An acidic surface with exposed nonpolar side chains poses a double chemical problem: a binder has to cover the greasy groups while compensating any carboxylates and backbone atoms that it takes out of water. The site considered here, on glycine cleavage system H protein from Chlorobium phaeobacteroides, was such a surface. All structures below were computed, so every effect on binding is a prediction and not a measurement.

Target sequence: MNFPDDLRYTSDHEWVKVLDDGKVRVGITDFAQSELGDIVFVETKPVGTVLKQQDIFGTVEAVKTVADLFAPVTGKINAVNDALDAAEIVNSSPYDEGWMIEIIVDDPEQVNALMTVQEYKKTVGE

Starting design, a 66-residue minibinder: SPLVFRIFEVTEEQAERLLAFAERKRRRRGRPLVAVVERYGGRTYFVVAPTGNPERLIAAFRRAVQ

Co-folded model of the target and the binder:
């Protein structure tokens, strides 16, 4: 199971990748996709949505279950991955093709406060 | 281009949930997402495609399971 060193993580199994210009990308971890199984649909809130940390920004509809997606940081949705119509990319490429939203971050300290890979591995028993 | 579709073996409850979600998603997007529930060989399948119509999707499913 893969956990990139350059990401930050949440206890709800979202990953956060720091981009340029105060932006981050968000998706779900390899652990989360493996626990969900086959993902049929991903739905997110639209570009322009203002999120507070822990707000629900979308859902994953898997064959087995439904999971809510929680905002890792406060900010505004800048982009949604249009390739998510092929929801299987979240299973096959959770950290690359399967990114979900991009957020313009209000408070960079919220990003710095997220879990490191070492902390996240402990929470999932790695 | 060939019809691109996905097939999932599901329970009846899972089929109902997924079909309801597909209907909501179709109404929101304005584009014809197509989903059907098919029963074959004592099993239940959720079948979905980004475009097309139910008749084409059912026909494609039937060819795939033969």
């Amino acid at each position: 199971m893969n956990f990139p060193d350059d990401l930050r993580y949440t206890s709800d199994h979202e990953w956060v990748k720091v981009l340029d210009d105060g932006k981050v990308r968000v998706g779900i971890t390899d652990f989360a996709q493996s626990e969900l199984g086959d993902i049929v649909f991903v739905e997110t809130k639209p570009v322009g949505t203002v999120l507070k940390q822990q707000d629900i920004f979308g859902t994953v509809e898997a064959v087995k279950t439904v999971a809510d997606l929680f905002a890792p940081v406060t900010g505004k949705i800048n982009a949604v991955n249009d390739a998510l119509d092929a929801a299987e990319i979240v299973n096959s490429s959770p950290y690359d093709e399967g990114w979900m939203i991009e957020i313009i971050v209000d408070d960079p300290e919220q990003v710095n406060a997220l879990m490191t890979v070492q902390e996240y591995k402990k929470t999932v028993g790695e | 281009s060939p019809l691109v579709f996905r097939i999932f073996e599901v329970t009846e409850e899972q089929a109902e949930r997924l079909l309801a979600f597909a209907e909501r998603k179709r109404r929101r997007r304005g584009r014809p997402l197509v989903a059907v529930v098919e029963r074959y060989g004592g099993r239940t399948y959720f079948v979905v495609a980004p475009t097309g119509n139910p008749e084409r999707l059912i026909a494609a499913f039937r060819r795939a399971v033969q």

In the starting model, the binder's first helix, its sheet and a loop gathered around target Val40 and Phe41. The early part of that helix met the target stretch from Glu61 to Val66, and the later part faced target Glu43 and Asp85. At each step, a script made one or more substitutions in the incumbent, the best design so far, and the result was compared with that design.

## Step 1: Arg6Lys

Binder Arg6, on the first strand, hydrogen-bonded to the backbone of target Ile39 and lay against target Glu88 in a salt bridge. With lysine there, the design ranked about the same, and the incumbent stayed. Lys6 kept the salt bridge and found a different backbone partner in target Asp85, which suggests that either long, positive side chain could serve.

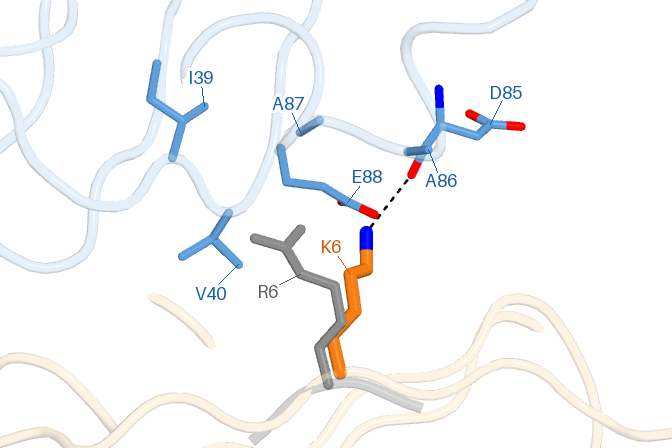
Arg6Lys near target Ile39, Asp85 and Glu88, with the old side chain in gray, the new one in orange and target residues in blue. Dashes in these pictures mark polar contacts in a single prediction; the description keeps to bonds found in a majority of the models.

## Step 2: Arg29Tyr

Tyrosine replaced binder Arg29, which formed a salt bridge from the end of the first helix to target Asp85. The modelled interface deteriorated. Tyr29 leaned on target Glu43 and hydrogen-bonded to it, while binder Arg6 lost its bond to target Ile39 and binder Lys25 came off target Phe41. A neutral hydrogen bond was probably a poor exchange for a charge pair.

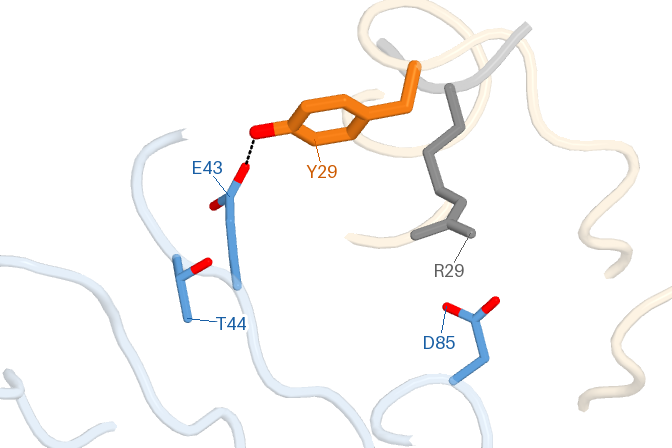
Arg29Tyr with target Glu43, Thr44 and Asp85.

## Step 3: Phe8Leu + Val10Arg + Lys25Phe

Three binder positions changed together. Phe8, on the first strand, covered target Asp38, Val40 and Val63; Val10, in a loop, grazed target Val63; and the helical Lys25 lay on target Phe41 and bonded to the Val42 backbone. This variant ranked far worse. It could not be placed reliably on the target, so there were no new contacts to interpret, and no single substitution could be blamed.

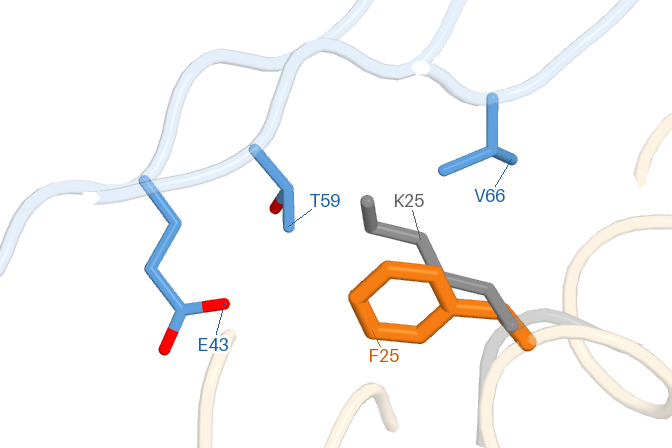
Lys25Phe with target Glu43, Thr59 and Val66, the old binder superimposed on the new pose.

## Step 4: Lys25Arg

Binder Lys25, with its contacts to target Phe41 and the Val42 backbone, next became arginine. The design ranked better and became the incumbent. Arg25 preserved those contacts and added salt bridges to target Glu43 and Asp85, and binder Arg29 also paired with that glutamate. Since the charge was unchanged, the gain probably came from geometry: arginine's broad guanidinium group can donate hydrogen bonds to several partners while its stem rests on a ring.

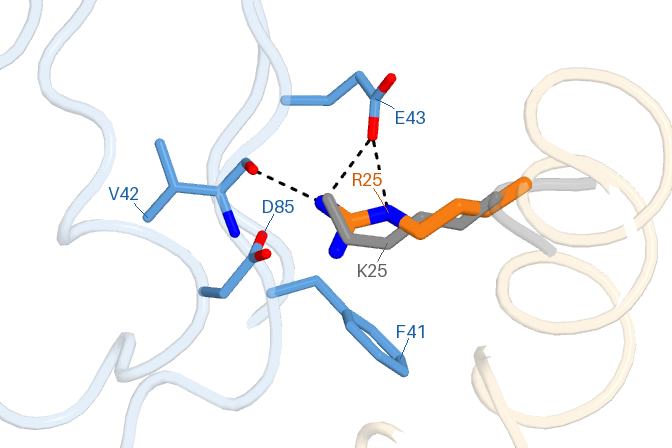
Lys25Arg among target Phe41, Val42, Glu43 and Asp85.

## Step 5: Ser1Arg

Arginine replaced the binder's N-terminal Ser1, which had no lasting contact with the target. The ranking hardly moved, and serine was retained. Arg1 found no partner either, although binder Arg25 now also rested against target Glu43. Extra positive charge away from the site seemed to offer little.

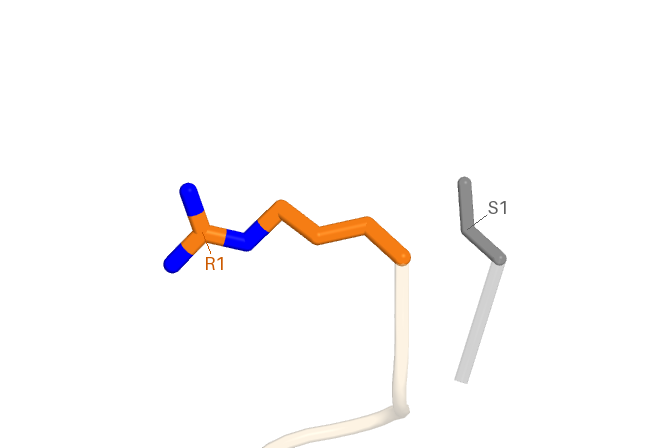
Ser1Arg, with the old binder overlaid on the new pose and no target residue near enough to draw.

## Step 6: Gln14Lys

Binder Gln14, early in the first helix, touched target Val63 and hydrogen-bonded to its backbone. Lysine in its place ranked lower. Lys14 looked well connected, with a salt bridge to target Glu61 and bonds to the backbone of target Ala62 and Thr65. However, binder Arg17, a helical turn away, lost its backbone bonds to target Ala62 and Val63 and its contact with Val66. The lysine apparently gained its partners at its neighbour's expense.

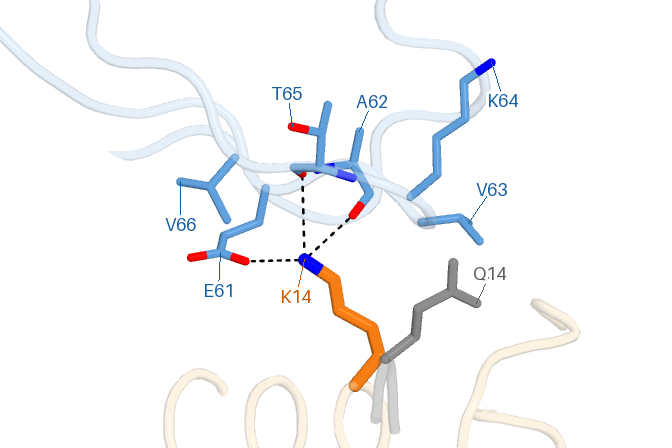
Gln14Lys beside the target segment from Glu61 to Val66.

## Step 7: Arg6Trp

In this incumbent, binder Arg6 paired with target Glu88 and bonded to the backbone of target Val40. When it became tryptophan, the modelled interface deteriorated. Trp6 lay against target Ala86 and Glu88 and hydrogen-bonded to the latter, but could form no salt bridge. Binder Arg25 and Arg29 also lost their pairing with target Glu43. Given that lysine had been tolerated, the missing charge was a plausible cause.

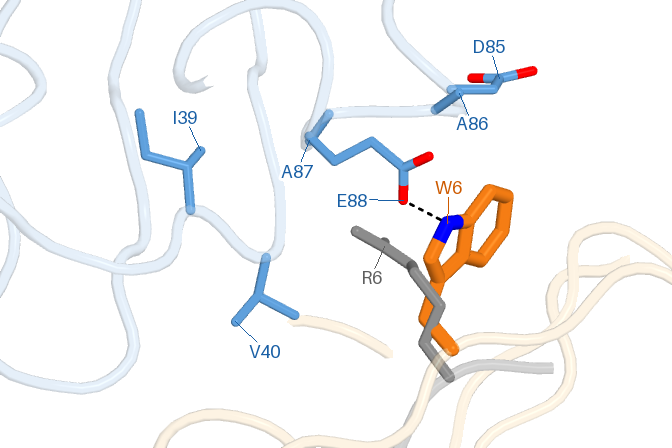
Arg6Trp near target Val40, Ala86 and Glu88.

## Step 8: Phe21Ala

Binder Phe21, in the middle of the first helix, pressed against target Phe41, Glu43 and Glu61. Changing it to alanine improved the modelled interface, and the substitution was carried forward. Ala21 still touched target Phe41 and Glu61. Binder Arg25 settled against target Glu43, while binder Leu18 lost contact with target Phe41. The large ring may have crowded the site, or screened the glutamates from water without offering them a polar partner.

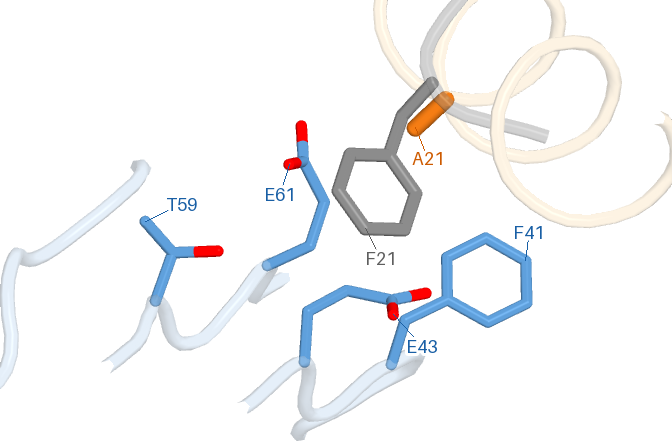
Phe21Ala facing target Phe41, Glu43, Thr59 and Glu61.

## Step 9: Ser1Arg

Binder Ser1, still without a steady target partner, was changed to arginine in the new incumbent. This time the design ranked slightly worse. Arg1 again made no stable contact, so the interface offered no explanation for the small decline.

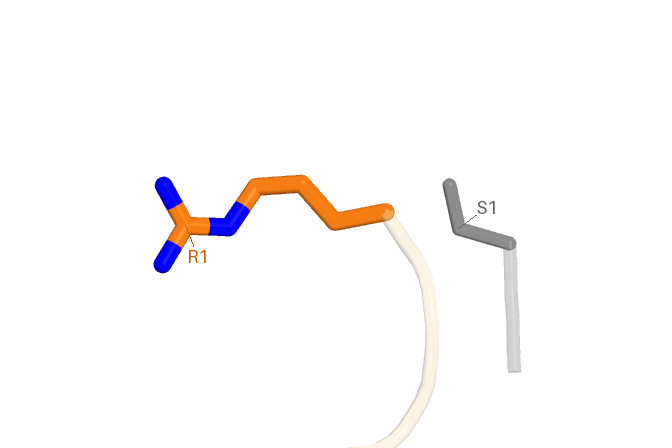
Ser1Arg, with the previous binder laid over the new pose and no target residue within drawing range.

## Step 10: Phe5Tyr

This substitution added a hydroxyl group to binder Phe5, a loop residue with no persistent target contact. The variant ranked lower. Tyr5 did not engage the target either, and the contacts left the result unexplained.

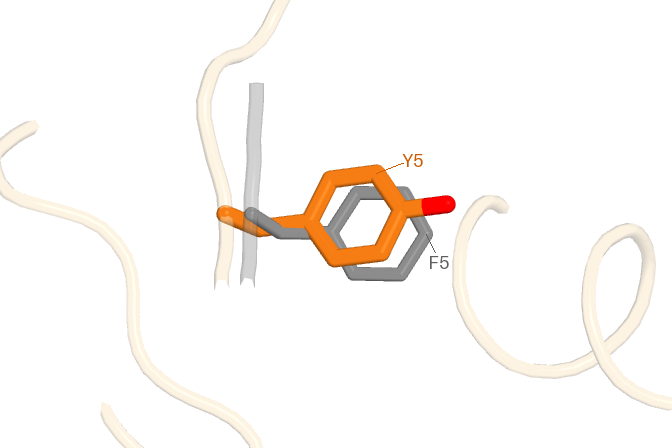
Phe5Tyr, with no target residue close enough to show.

## Step 11: Arg25Phe

Binder Arg25 lay across target Phe41 and Glu43, bonded to the Val42 backbone and formed salt bridges with Glu43 and Asp85. With phenylalanine there, the design ranked worse. Phe25 touched target Phe41 and Asp85 but made none of the polar links. Binder Arg31 also reached that aspartate, while binder Phe46 left target Val40. Nonpolar contact alone seemed unable to replace the arginine's network.

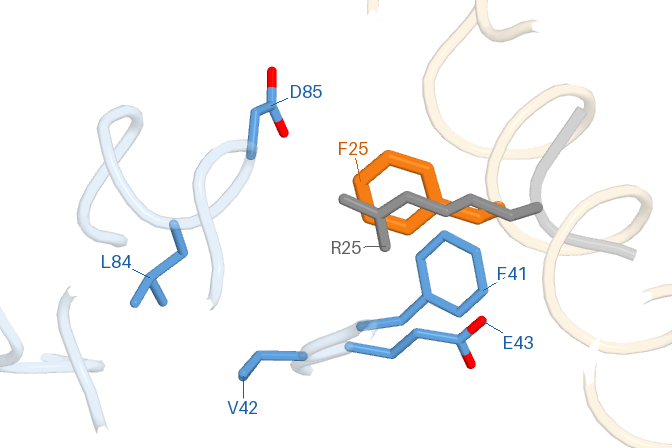
Arg25Phe with target Phe41, Val42, Glu43 and Asp85.

## Step 12: Gln14Tyr

Tyrosine took the place of binder Gln14, which contacted target Val63 and bonded to its backbone. The result ranked far lower, and the modelling found no trustworthy arrangement of the complex. A rigid ring may have been too bulky beside the target loop, though there were no dependable contacts to confirm this.

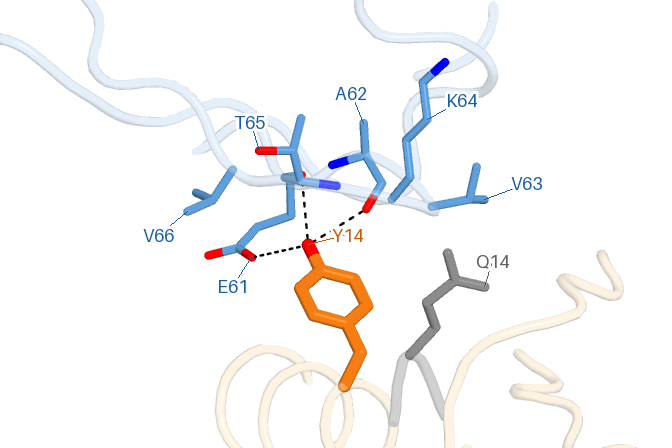
Gln14Tyr with target residues Glu61 through Val66.

## Step 13: Val4Ser + Arg43Glu + Asn53Asp

Binder Val4 and Asn53 sat in loops, and binder Arg43 on the third strand; none held a steady contact with the target. The combination ranked slightly higher, and all three substitutions entered the incumbent. The new residues also stayed out of the interface, so the contacts did not account for the modest gain, and it could not be assigned to any one of them.

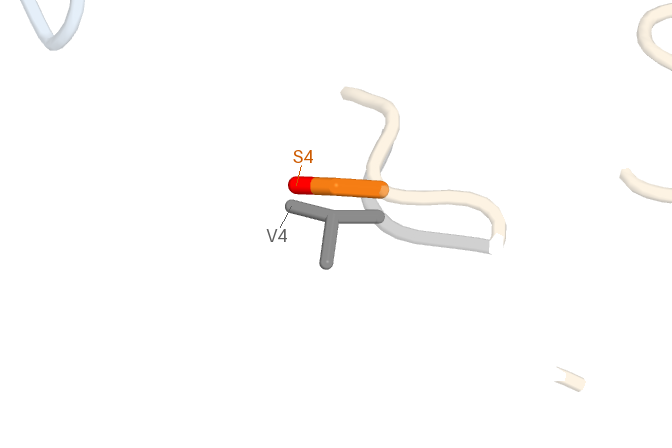
Val4Ser, with no target residue near enough to appear.

## Step 14: Arg17Ile

From the first helix, binder Arg17 formed a salt bridge with target Glu61, bonded to the backbone of Ala62 and Val63, and rested on Thr65 and Val66. With isoleucine, the modelled interface deteriorated sharply. Ile17 only brushed target Glu61, and binder Arg6 and Gln14 lost their bonds to the target backbone, although binder Arg29 gained a salt bridge to target Glu43. The arginine had probably anchored this end of the helix, which a short nonpolar branch could not do.

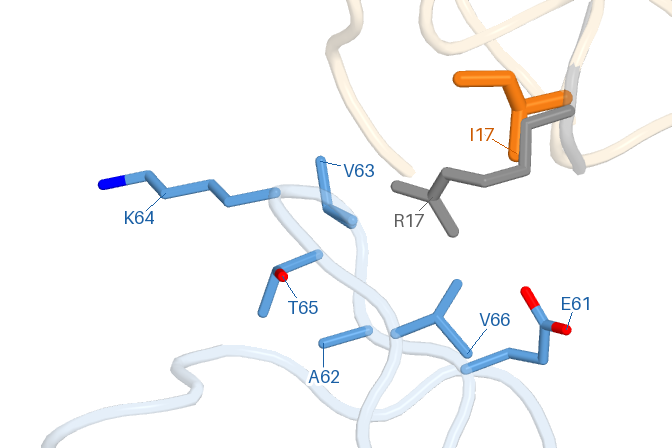
Arg17Ile next to target Glu61, Ala62, Val63, Thr65 and Val66.

## Step 15: Ser1Arg + Tyr40Arg + Val65Leu

These substitutions fell at the binder's N terminus, on its second strand and in its second helix, where none of the old residues consistently met the target. The design ranked worse. The replacements made no steady contacts, and binder Arg29 even gained a salt bridge to target Glu43. The decline could not be traced to a contact or to an individual substitution.

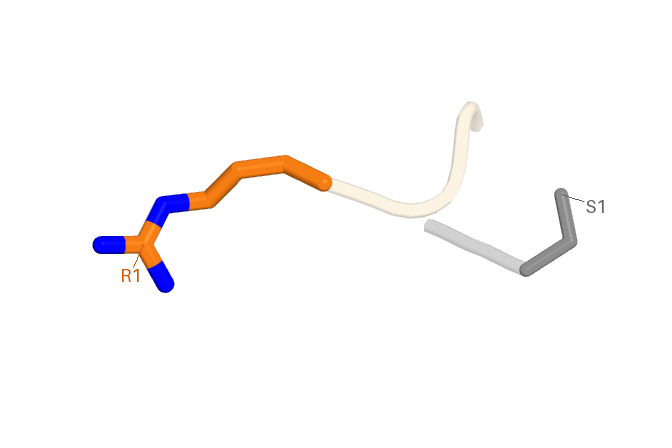
Ser1Arg, with the old binder superimposed on the new pose and the target too distant to draw.

## Step 16: Arg6His + Phe8Ile + Arg25Ala

Binder Arg6 engaged target Ile39 and Glu88, binder Phe8 covered target Asp38, Val40 and Val63, and binder Arg25 linked target Phe41, Val42, Glu43 and Asp85. Replacing all three gave a design that ranked far lower.

His6 touched and hydrogen-bonded to target Glu88 without a salt bridge, Ile8 reached only target Val63, and Ala25 only target Phe41. Nearby arginines rearranged, with binder Arg24 taking over from Arg28 in pairing with target Glu43. The shorter side chains probably gave up too much in total, but their separate costs were unknown.

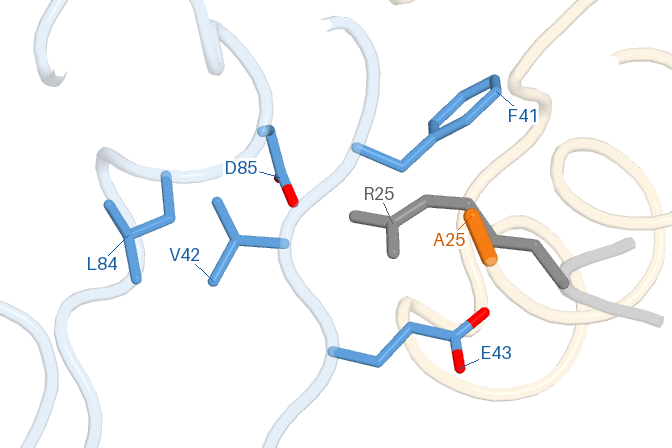
Arg25Ala opposite target Phe41, Val42, Glu43 and Asp85.

## Step 17: Gln14Trp

Binder Gln14, still against target Val63 and bonded to its backbone, became tryptophan. The variant ranked far worse. Trp14 bonded to the backbone of target Ala62 and Val63 and spread over Val63, Lys64 and Thr65. Meanwhile, binder Arg17 lost its own bonds to that backbone and its contact with target Thr65. As with lysine, a richer set of contacts at position 14 seemed not to repay the disturbance to Arg17.

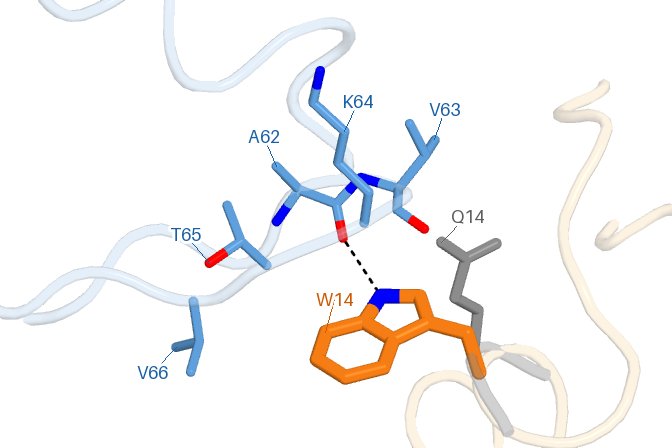
Gln14Trp alongside target Ala62 through Val66.

## Step 18: Ala21Ile

Isoleucine replaced binder Ala21, which touched target Phe41 and Glu61. The modelled interface deteriorated greatly. Ile21 met the same residues, but binder Arg17 came away from target Thr65 and Val66, and binder Arg24 lost a salt bridge to target Glu61. Together with the phenylalanine result, this suggested that bulk here hindered the surrounding arginines. Isoleucine's branching near the backbone also suits a helix less well than alanine does.

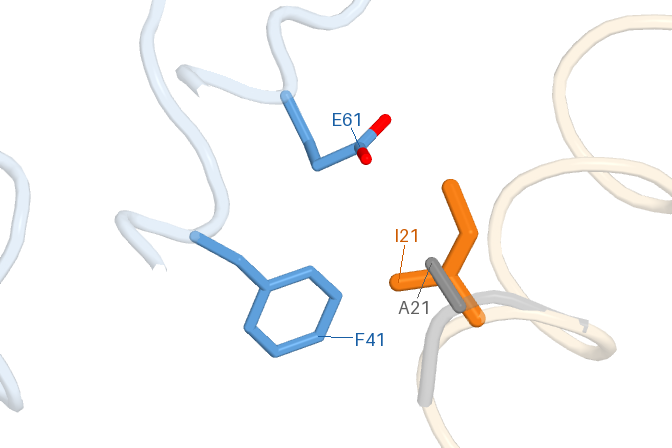
Ala21Ile against target Phe41 and Glu61.

## The final design and what the predictions favor

The best design was the incumbent from step 13, carrying Val4Ser + Phe21Ala + Lys25Arg + Arg43Glu + Asn53Asp. It ranked far better than the start, and its interface was predicted with confidence.

Final sequence: SPLSFRIFEVTEEQAERLLAAAERRRRRRGRPLVAVVERYGGETYFVVAPTGDPERLIAAFRRAVQ

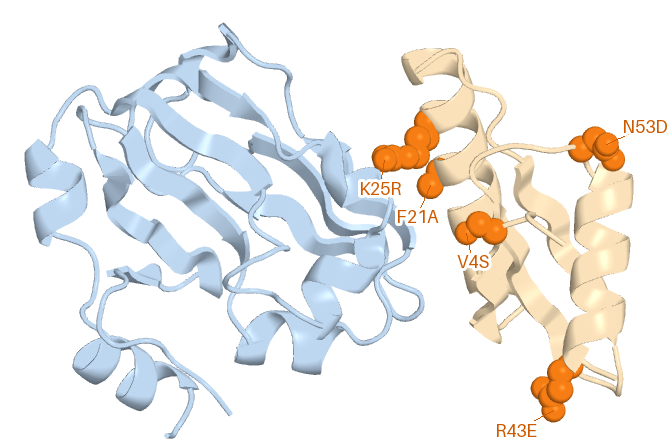
The whole final complex, with the target in pale blue, the binder in pale orange and the side chains that differ from the start as orange spheres.

The predictions favor a nonpolar centre bordered by long, positive side chains. In the final model, binder Phe8, Leu18, Ala22, Leu33, Phe46 and Val48 covered target Val40 and Phe41, although none was varied alone. At the border, the clearest preferences are for arginine at binder position 17, serving target Glu61 and the adjoining backbone, and at position 25, joining target Glu43, Asp85 and the Val42 backbone. Binder position 6 accepts arginine or lysine opposite target Glu88, and position 29 favors arginine over tyrosine opposite target Asp85.

The neighbouring binder positions appear to do best when they leave those arginines undisturbed, with alanine at 21 and glutamine at 14. The predictions argue against bulk at 21, lysine or aromatic rings at 14, and trading a salt bridge for an uncharged side chain. They also give no support to adding positive charge at the distant N terminus: the favored charges are those that reach the target's carboxylates and exposed backbone.